# Mutations in a minibinder against cellulose synthase operon protein D

The target was cellulose synthase operon protein D from Gluconobacter.

Target sequence: MAIDFTLLLTELAREFDQQAGADARDSFLRKVGYRIACRVTLPPCETLLNLELEMNVQLATLGWGQTSLSLAETQARLRLTHDGLPSLGSTGTPPGSWLTACLAGLYEQWLMDQPNAAEGCRITWDPQTPANSIGSLLFEYGQ

Starting binder sequence: NNYSPKEKEEILIMLIYYLFEYIKNYRKYQALKESGDNSKSSKEELKELKEAAEKYKDLAIDAIVDLIV

Co-folded model of the target and the binder:
Amino acid sequence: MAIDFTLLLTELAREFDQQAGADARDSFLRKVGYRIACRVTLPPCETLLNLELEMNVQLATLGWGQTSLSLAETQARLRLTHDGLPSLGSTGTPPGSWLTACLAGLYEQWLMDQPNAAEGCRITWDPQTPANSIGSLLFEYGQ
Amino acid sequence: NNYSPKEKEEILIMLIYYLFEYIKNYRKYQALKESGDNSKSSKEELKELKEAAEKYKDLAIDAIVDLIV
Repeated sequence: MAIDFTLLLTELAREFDQQAGADARDSFLRKVGYRIACRVTLPPCETLLNLELEMNVQLATLGWGQTSLSLAETQARLRLTHDGLPSLGSTGTPPGSWLTACLAGLYEQWLMDQPNAAEGCRITWDPQTPANSIGSLLFEYGQ
Repeated sequence: NNYSPKEKEEILIMLIYYLFEYIKNYRKYQALKESGDNSKSSKEELKELKEAAEKYKDLAIDAIVDLIV
């Protein structure tokens, strides 16, 4: 008989967020994302389409859905739209905050590791997106 | 990862322990820091609490990554 820890993990994440606060929680999970990216690496990519393909190969291995990459027209910033969240993807306060913060770290490290990566670029997201989103997470990468 | 289901359960239990030890030490650190006590014993306790919080934070991160990767 397999033990289903979903409810336990959901409530523990809620308590962790309440006790640590959102800033500390996001910083903690961004570091988790960095370390995953260091174990699950991307090859050098020459095009945005190749980068998207390689990211999706690794996301599929993790079971964490898929991403779509595009350039934001007005600011030359990279946008990542993440879909297909796993069953624990609603974890945290607000729902989805844990996976969102972890993906931010994962994407940031993957992008920083690419050839010709600009220094000082960060992954950011709208703090209201996890609270308002049912199916997609939106990230931006830039200065 | 190559962990059996039993091993994954053990790592998860350790993760829960590490997360709440981190929170416990972090909150004690914050409360003592905000108290304004500048005695030598308070400064020594602040150092110990910060070191413990960082230790459990790193252990928790390692456990999470082991479960995922």

All structures and binding effects described here came from computation, not measurement.

1. With L12R/R27E/D66E made in the starting design, recognition of the target was predicted to deteriorate sharply. Binder Leu12 had rested against target Phe5 and Leu9, Arg27 against target Gln19, and Asp66 had formed a salt bridge with target Arg39. The variant could not be placed reliably. A charge in that nonpolar patch was a plausible cause, though it was not tested alone.

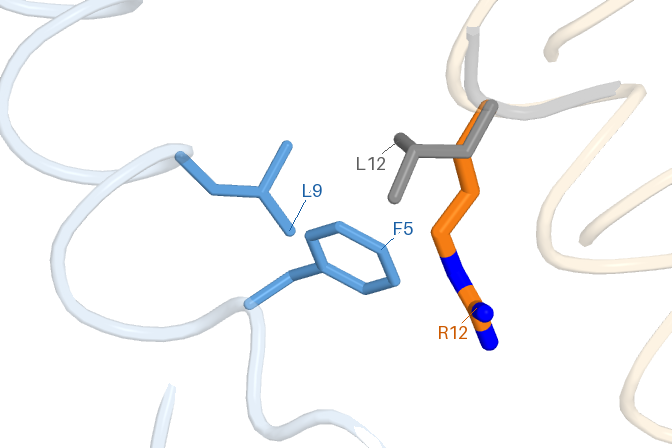
L12R laid onto the earlier pose beside target Phe5 and Leu9, with the old side chain gray, the new one orange and target residues blue. Here and below, any dashes link polar atoms that lie close in one sampled model; the text goes by what most predictions agree on, which may be fewer bonds.

2. K57D improved predicted affinity for the target. On the binder's second helix, Lys57 had touched target Phe28 while sitting close to the like charge of target Lys31. Aspartate gave up the ring contact but formed a salt bridge with that lysine, presumably turning repulsion into attraction. This variant became the running best.

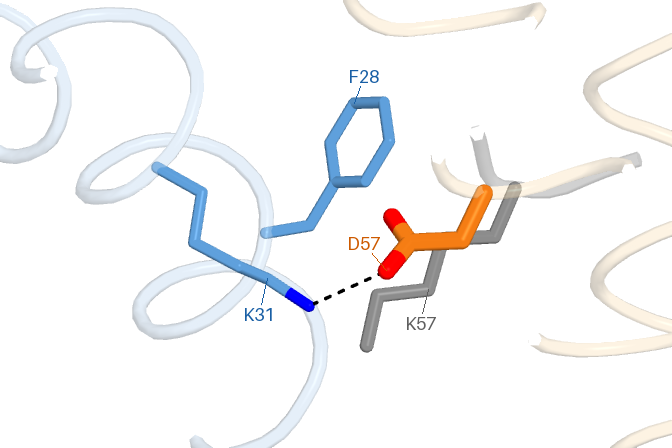
K57D with target Phe28 and Lys31.

3. Introduced into the running best, F20I/I61F/V69N produced a large loss in modelled binding. Binder Phe20 had touched target Leu12; Ile61 had nestled among target Phe28, Lys31, Val32 and Arg35; and Val69 had covered target Ile36, Arg39 and Val40. No dependable arrangement emerged, so crowding at 61 and lost nonpolar packing at 69 remained conjectures.

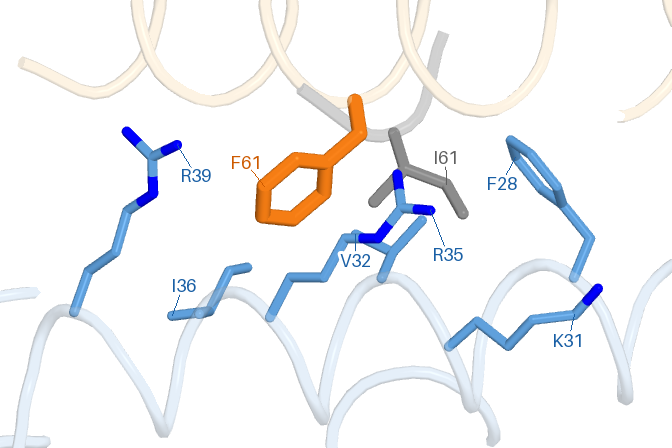
I61F among target Phe28, Lys31, Val32 and Arg35.

4. Against the target, the F20Y/R27L form was predicted to perform on a par with the running best, and it was not kept. Binder residue 20 lost its contact with target Leu12, residue 27 only grazed target Gln19 either way, and Asp57 gained a contact with target Phe28. Neither original side chain seemed essential.

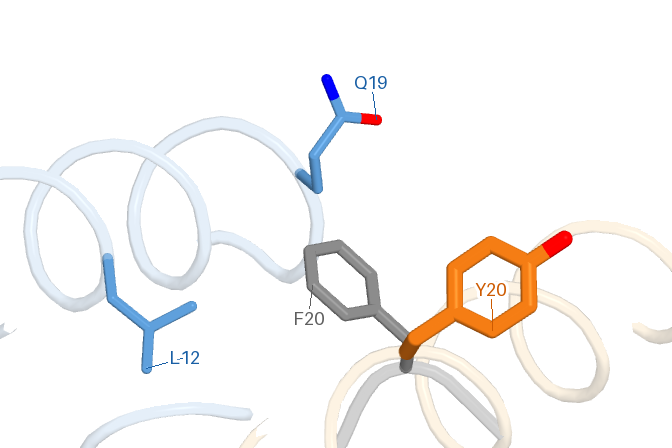
F20Y with target Leu12 and Gln19.

5. The L19N/V65R variant showed greatly reduced computed binding. Binder Leu19 had lain against target Phe16 and Phe28, and Val65 against target Arg35, Ile36 and Arg39. The new complex was too uncertain to read. Asparagine probably suited the aromatic surface poorly, and arginine would have brought positive charge up to the target's own arginines.

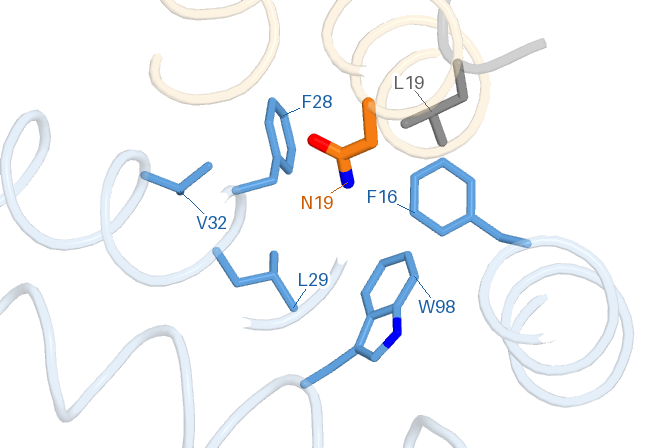
L19N with target Phe16, Phe28, Leu29, Val32 and Trp98.

6. It seemed from the prediction that K8Q/D57E, when placed in the running best, was highly favorable to binding. Binder Glu57 kept the salt bridge to target Lys31 and, being a methylene longer, also packed against that lysine and target Phe28, although binder Asp62 stopped packing against target Arg35. Binder residue 8 made no lasting contact before or after, so the glutamate was the likelier contributor, without being isolated. Both mutations were carried forward.

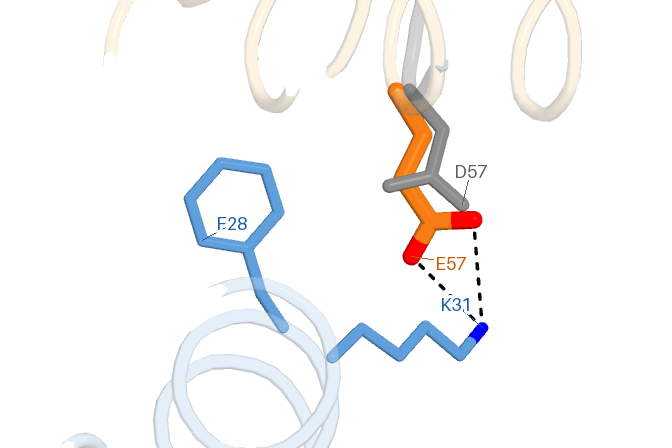
D57E with target Phe28 and Lys31.

7. Once I23Y was made, recognition of the target was expected to deteriorate severely. Ile23, on the binder's first helix, had touched target Phe16 and Gln19. Tyrosine stayed against the glutamine and hydrogen-bonded to it, but left the phenylalanine. Binder Phe20 also came away from target Leu12 and Glu15, and Tyr26 from target Ala24. The hydrogen bond apparently could not repay the packing that the bulkier ring disturbed.

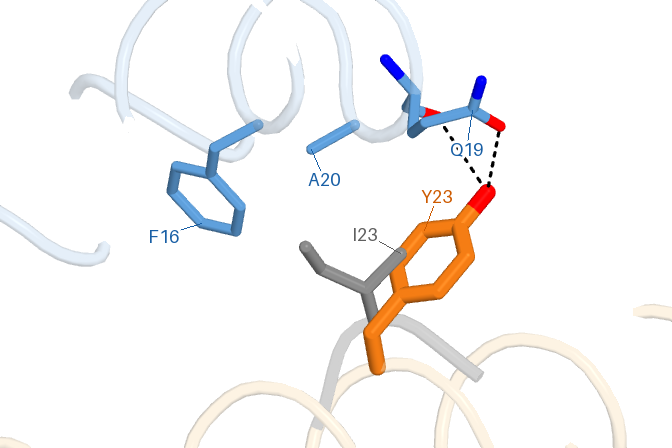
I23Y with target Phe16, Gln19 and Ala20.

8. F20P/Y22F/I64L improved computed affinity for the target. Binder Phe22, lacking the tyrosine hydroxyl, reached target Phe28 as well as Phe16, and Ile16 picked up target Leu8. Binder Pro20 gave up the contacts with target Leu12 and Glu15, while Leu64 kept target Val32 but lost Phe28. Better aromatic packing may have outweighed those losses and proline's usual cost in a helix, but the effects were not separated. All three mutations entered the running best.

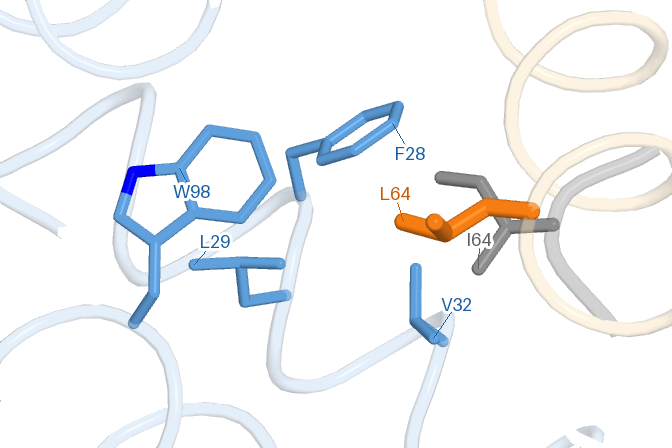
I64L with target Phe28, Leu29, Val32 and Trp98.

9. Introduced into the running best, A60I/L64K/V69F produced a steep predicted loss in binding. Binder Ala60 had faced target Phe28, Leu64 had met target Val32, and Val69 had lain on target Ile36, Arg39 and Val40. The variant found no trustworthy binding position. A lysine against nonpolar surface or the extra bulk at 60 and 69 could each have been responsible.

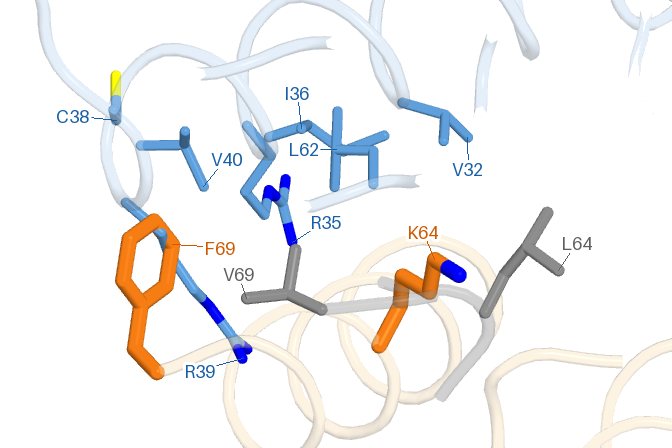
V69F and L64K laid onto the earlier pose, near target Val32, Ile36, Arg39 and Val40.

10. Against the target, the L12F/L19Y/E57W form performed far worse in the prediction than the running best. Binder Phe12 moved from target Phe5 and Leu9 to Leu8. Binder Tyr19 hydrogen-bonded to the backbone of target Leu12 and Phe16, but no longer packed against target Phe16 or Phe28. Binder Trp57 covered target Ser27, Phe28 and Lys31 without a salt bridge. Other contacts shifted too, suggesting that the larger rings forced a poorer fit.

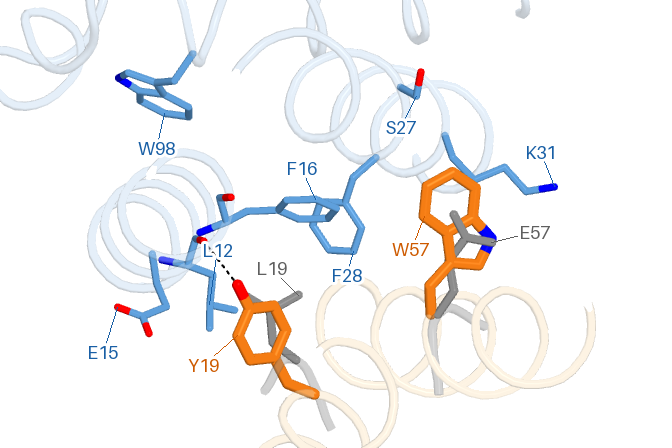
L19Y and E57W with target Leu12, Glu15, Phe16, Ser27, Phe28 and Lys31.

11. The E9I/V65A variant showed reduced modelled binding. Binder residue 9 touched target Ile3 in either form. Binder Val65 had spanned target Val32, Arg35, Ile36 and Arg39, whereas alanine reached only Arg35. Binder Asp58 lost its backbone hydrogen bond with target Arg35, and Val69 parted from target Arg39. The thinner packing probably outweighed a new salt bridge from binder Asp62 to target Arg39.

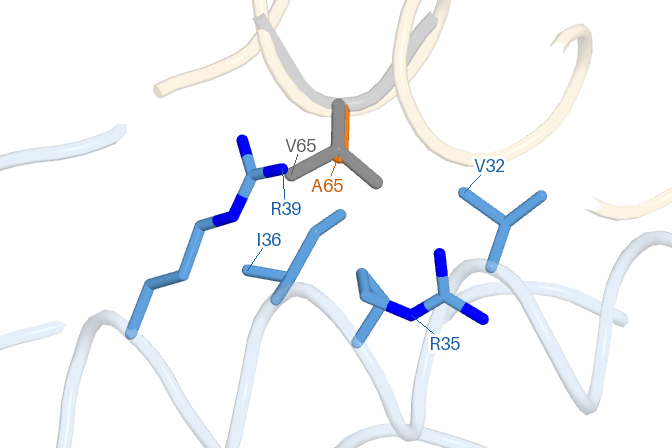
V65A with target Val32, Arg35, Ile36 and Arg39.

12. It seemed that L19F/D66R, when placed in the running best, was unfavorable to predicted binding. Binder Phe19 kept target Leu12 and Phe16 but exchanged Phe28 for Glu15. Reversing the charge at binder position 66 removed the salt bridge to target Arg39, and binder Asp62 lost its bridge to target Arg35. Either mutation could have done the harm, despite some new contacts along the binder's first helix.

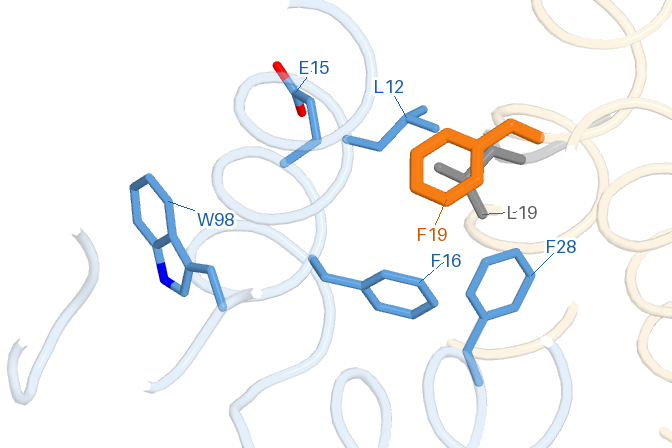
L19F with target Leu12, Glu15, Phe16 and Phe28.

13. With L12A/I61V made, recognition of the target was predicted to deteriorate. Binder Ala12 still touched target Phe5 but fell short of Leu9, and binder Leu19 lost target Leu12. Binder Val61 kept all the neighbors that isoleucine had. The contacts therefore pointed toward position 12, although the smaller valine may also have filled its site less well.

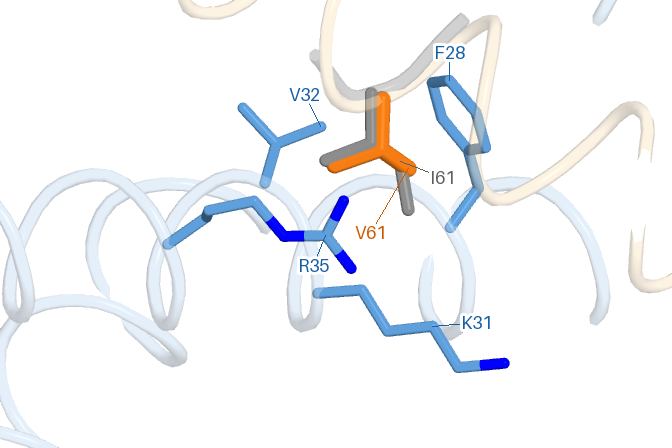
I61V with target Phe28, Lys31, Val32 and Arg35.

14. L19D/E57I/A60E greatly weakened predicted affinity, leaving no credible complex to inspect. Binder Leu19, Glu57 and Ala60 had all converged on target Phe28. The mutations would have put carboxylates at two nonpolar packing positions while removing the one that paired with target Lys31. Negative charge seemed useful only where it was well placed to meet a basic partner.

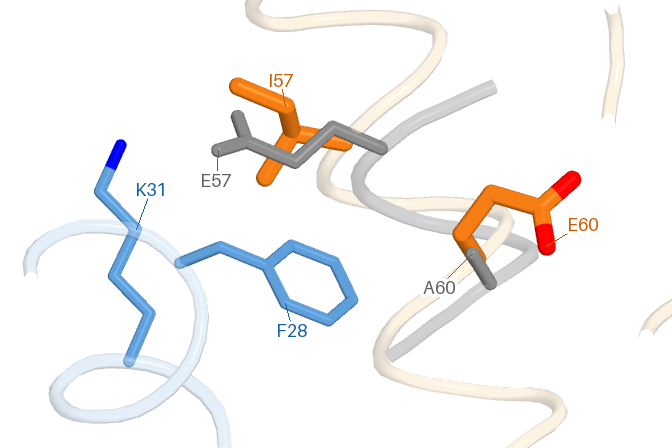
E57I and A60E with target Phe28 and Lys31.

15. Introduced into the running best, F22I produced a large loss in computed binding. Binder Ile22 held on to target Phe16 but no longer reached Phe28. Binder Asp58 also lost its backbone hydrogen bond with target Arg35, while Leu67 gained target Phe5. As a lone mutation, this suggested that hydrophobicity was not enough at 22, and that the ring's reach and flat shape mattered.

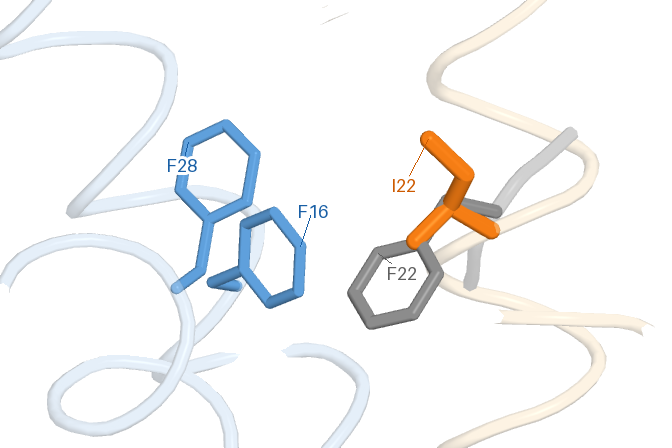
F22I with target Phe16 and Phe28.

16. Against the target, the S39G form was predicted to perform about as well as the running best. This binder loop position had no persistent target contact as serine or glycine, which fitted the neutral result. Binder Asp62 gained packing against target Arg35 without evident benefit, and the mutation was not kept.

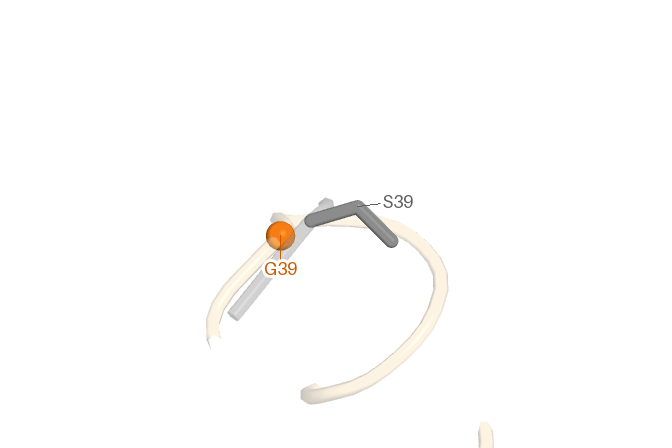
S39G, with no target residue close enough to be drawn.

The best design overall was variant 8, carrying K8Q/F20P/Y22F/K57E/I64L relative to the start. It was predicted to bind far better than the starting design, with a confidently modelled interface.

Final sequence: NNYSPKEQEEILIMLIYYLPEFIKNYRKYQALKESGDNSKSSKEELKELKEAAEKYEDLAIDALVDLIV

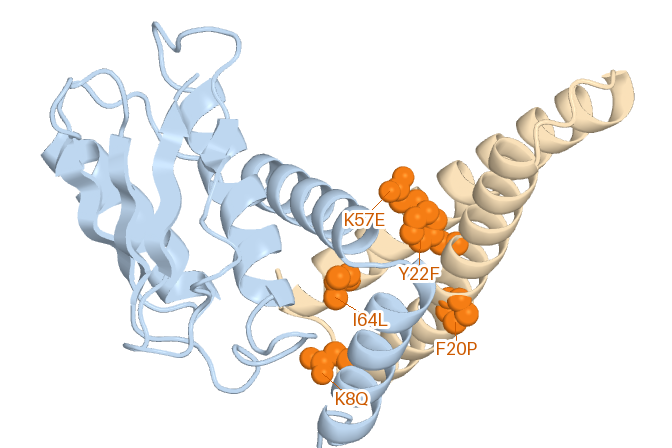
The whole final complex, with the target pale blue, the binder pale orange and the side chains that differ from the start as orange spheres.

The predictions favored a closely fitted nonpolar face on the binder's first helix: leucine at 12 against target Phe5 and Leu9, leucine at 19 and phenylalanine at 22 across target Phe16 and Phe28, and isoleucine at 23 against target Phe16 and Gln19. On the second helix and its tail, they favored compact aliphatic residues, Ala60, Ile61, Leu64, Val65 and Val69, along the target surface from Phe28 to Val40. Beside these they favored acids facing the target's basic residues: Glu57 for target Lys31 and Asp66 for target Arg39, with the unvaried Asp58 and Asp62 pairing with target Arg35. Binder positions 8, 20, 27 and 39 each tolerated at least one substitution.

Single mutations argued against lysine at binder position 57, isoleucine at 22 and tyrosine at 23. Combined mutations, less decisively for any one position, argued against putting charged or polar groups into the nonpolar face, swapping its aliphatic residues for rings, or trimming 12 and 65 to alanine. Where a variant gained hydrogen bonds at the expense of packing against target Phe16 or Phe28, the predictions favored keeping the packing.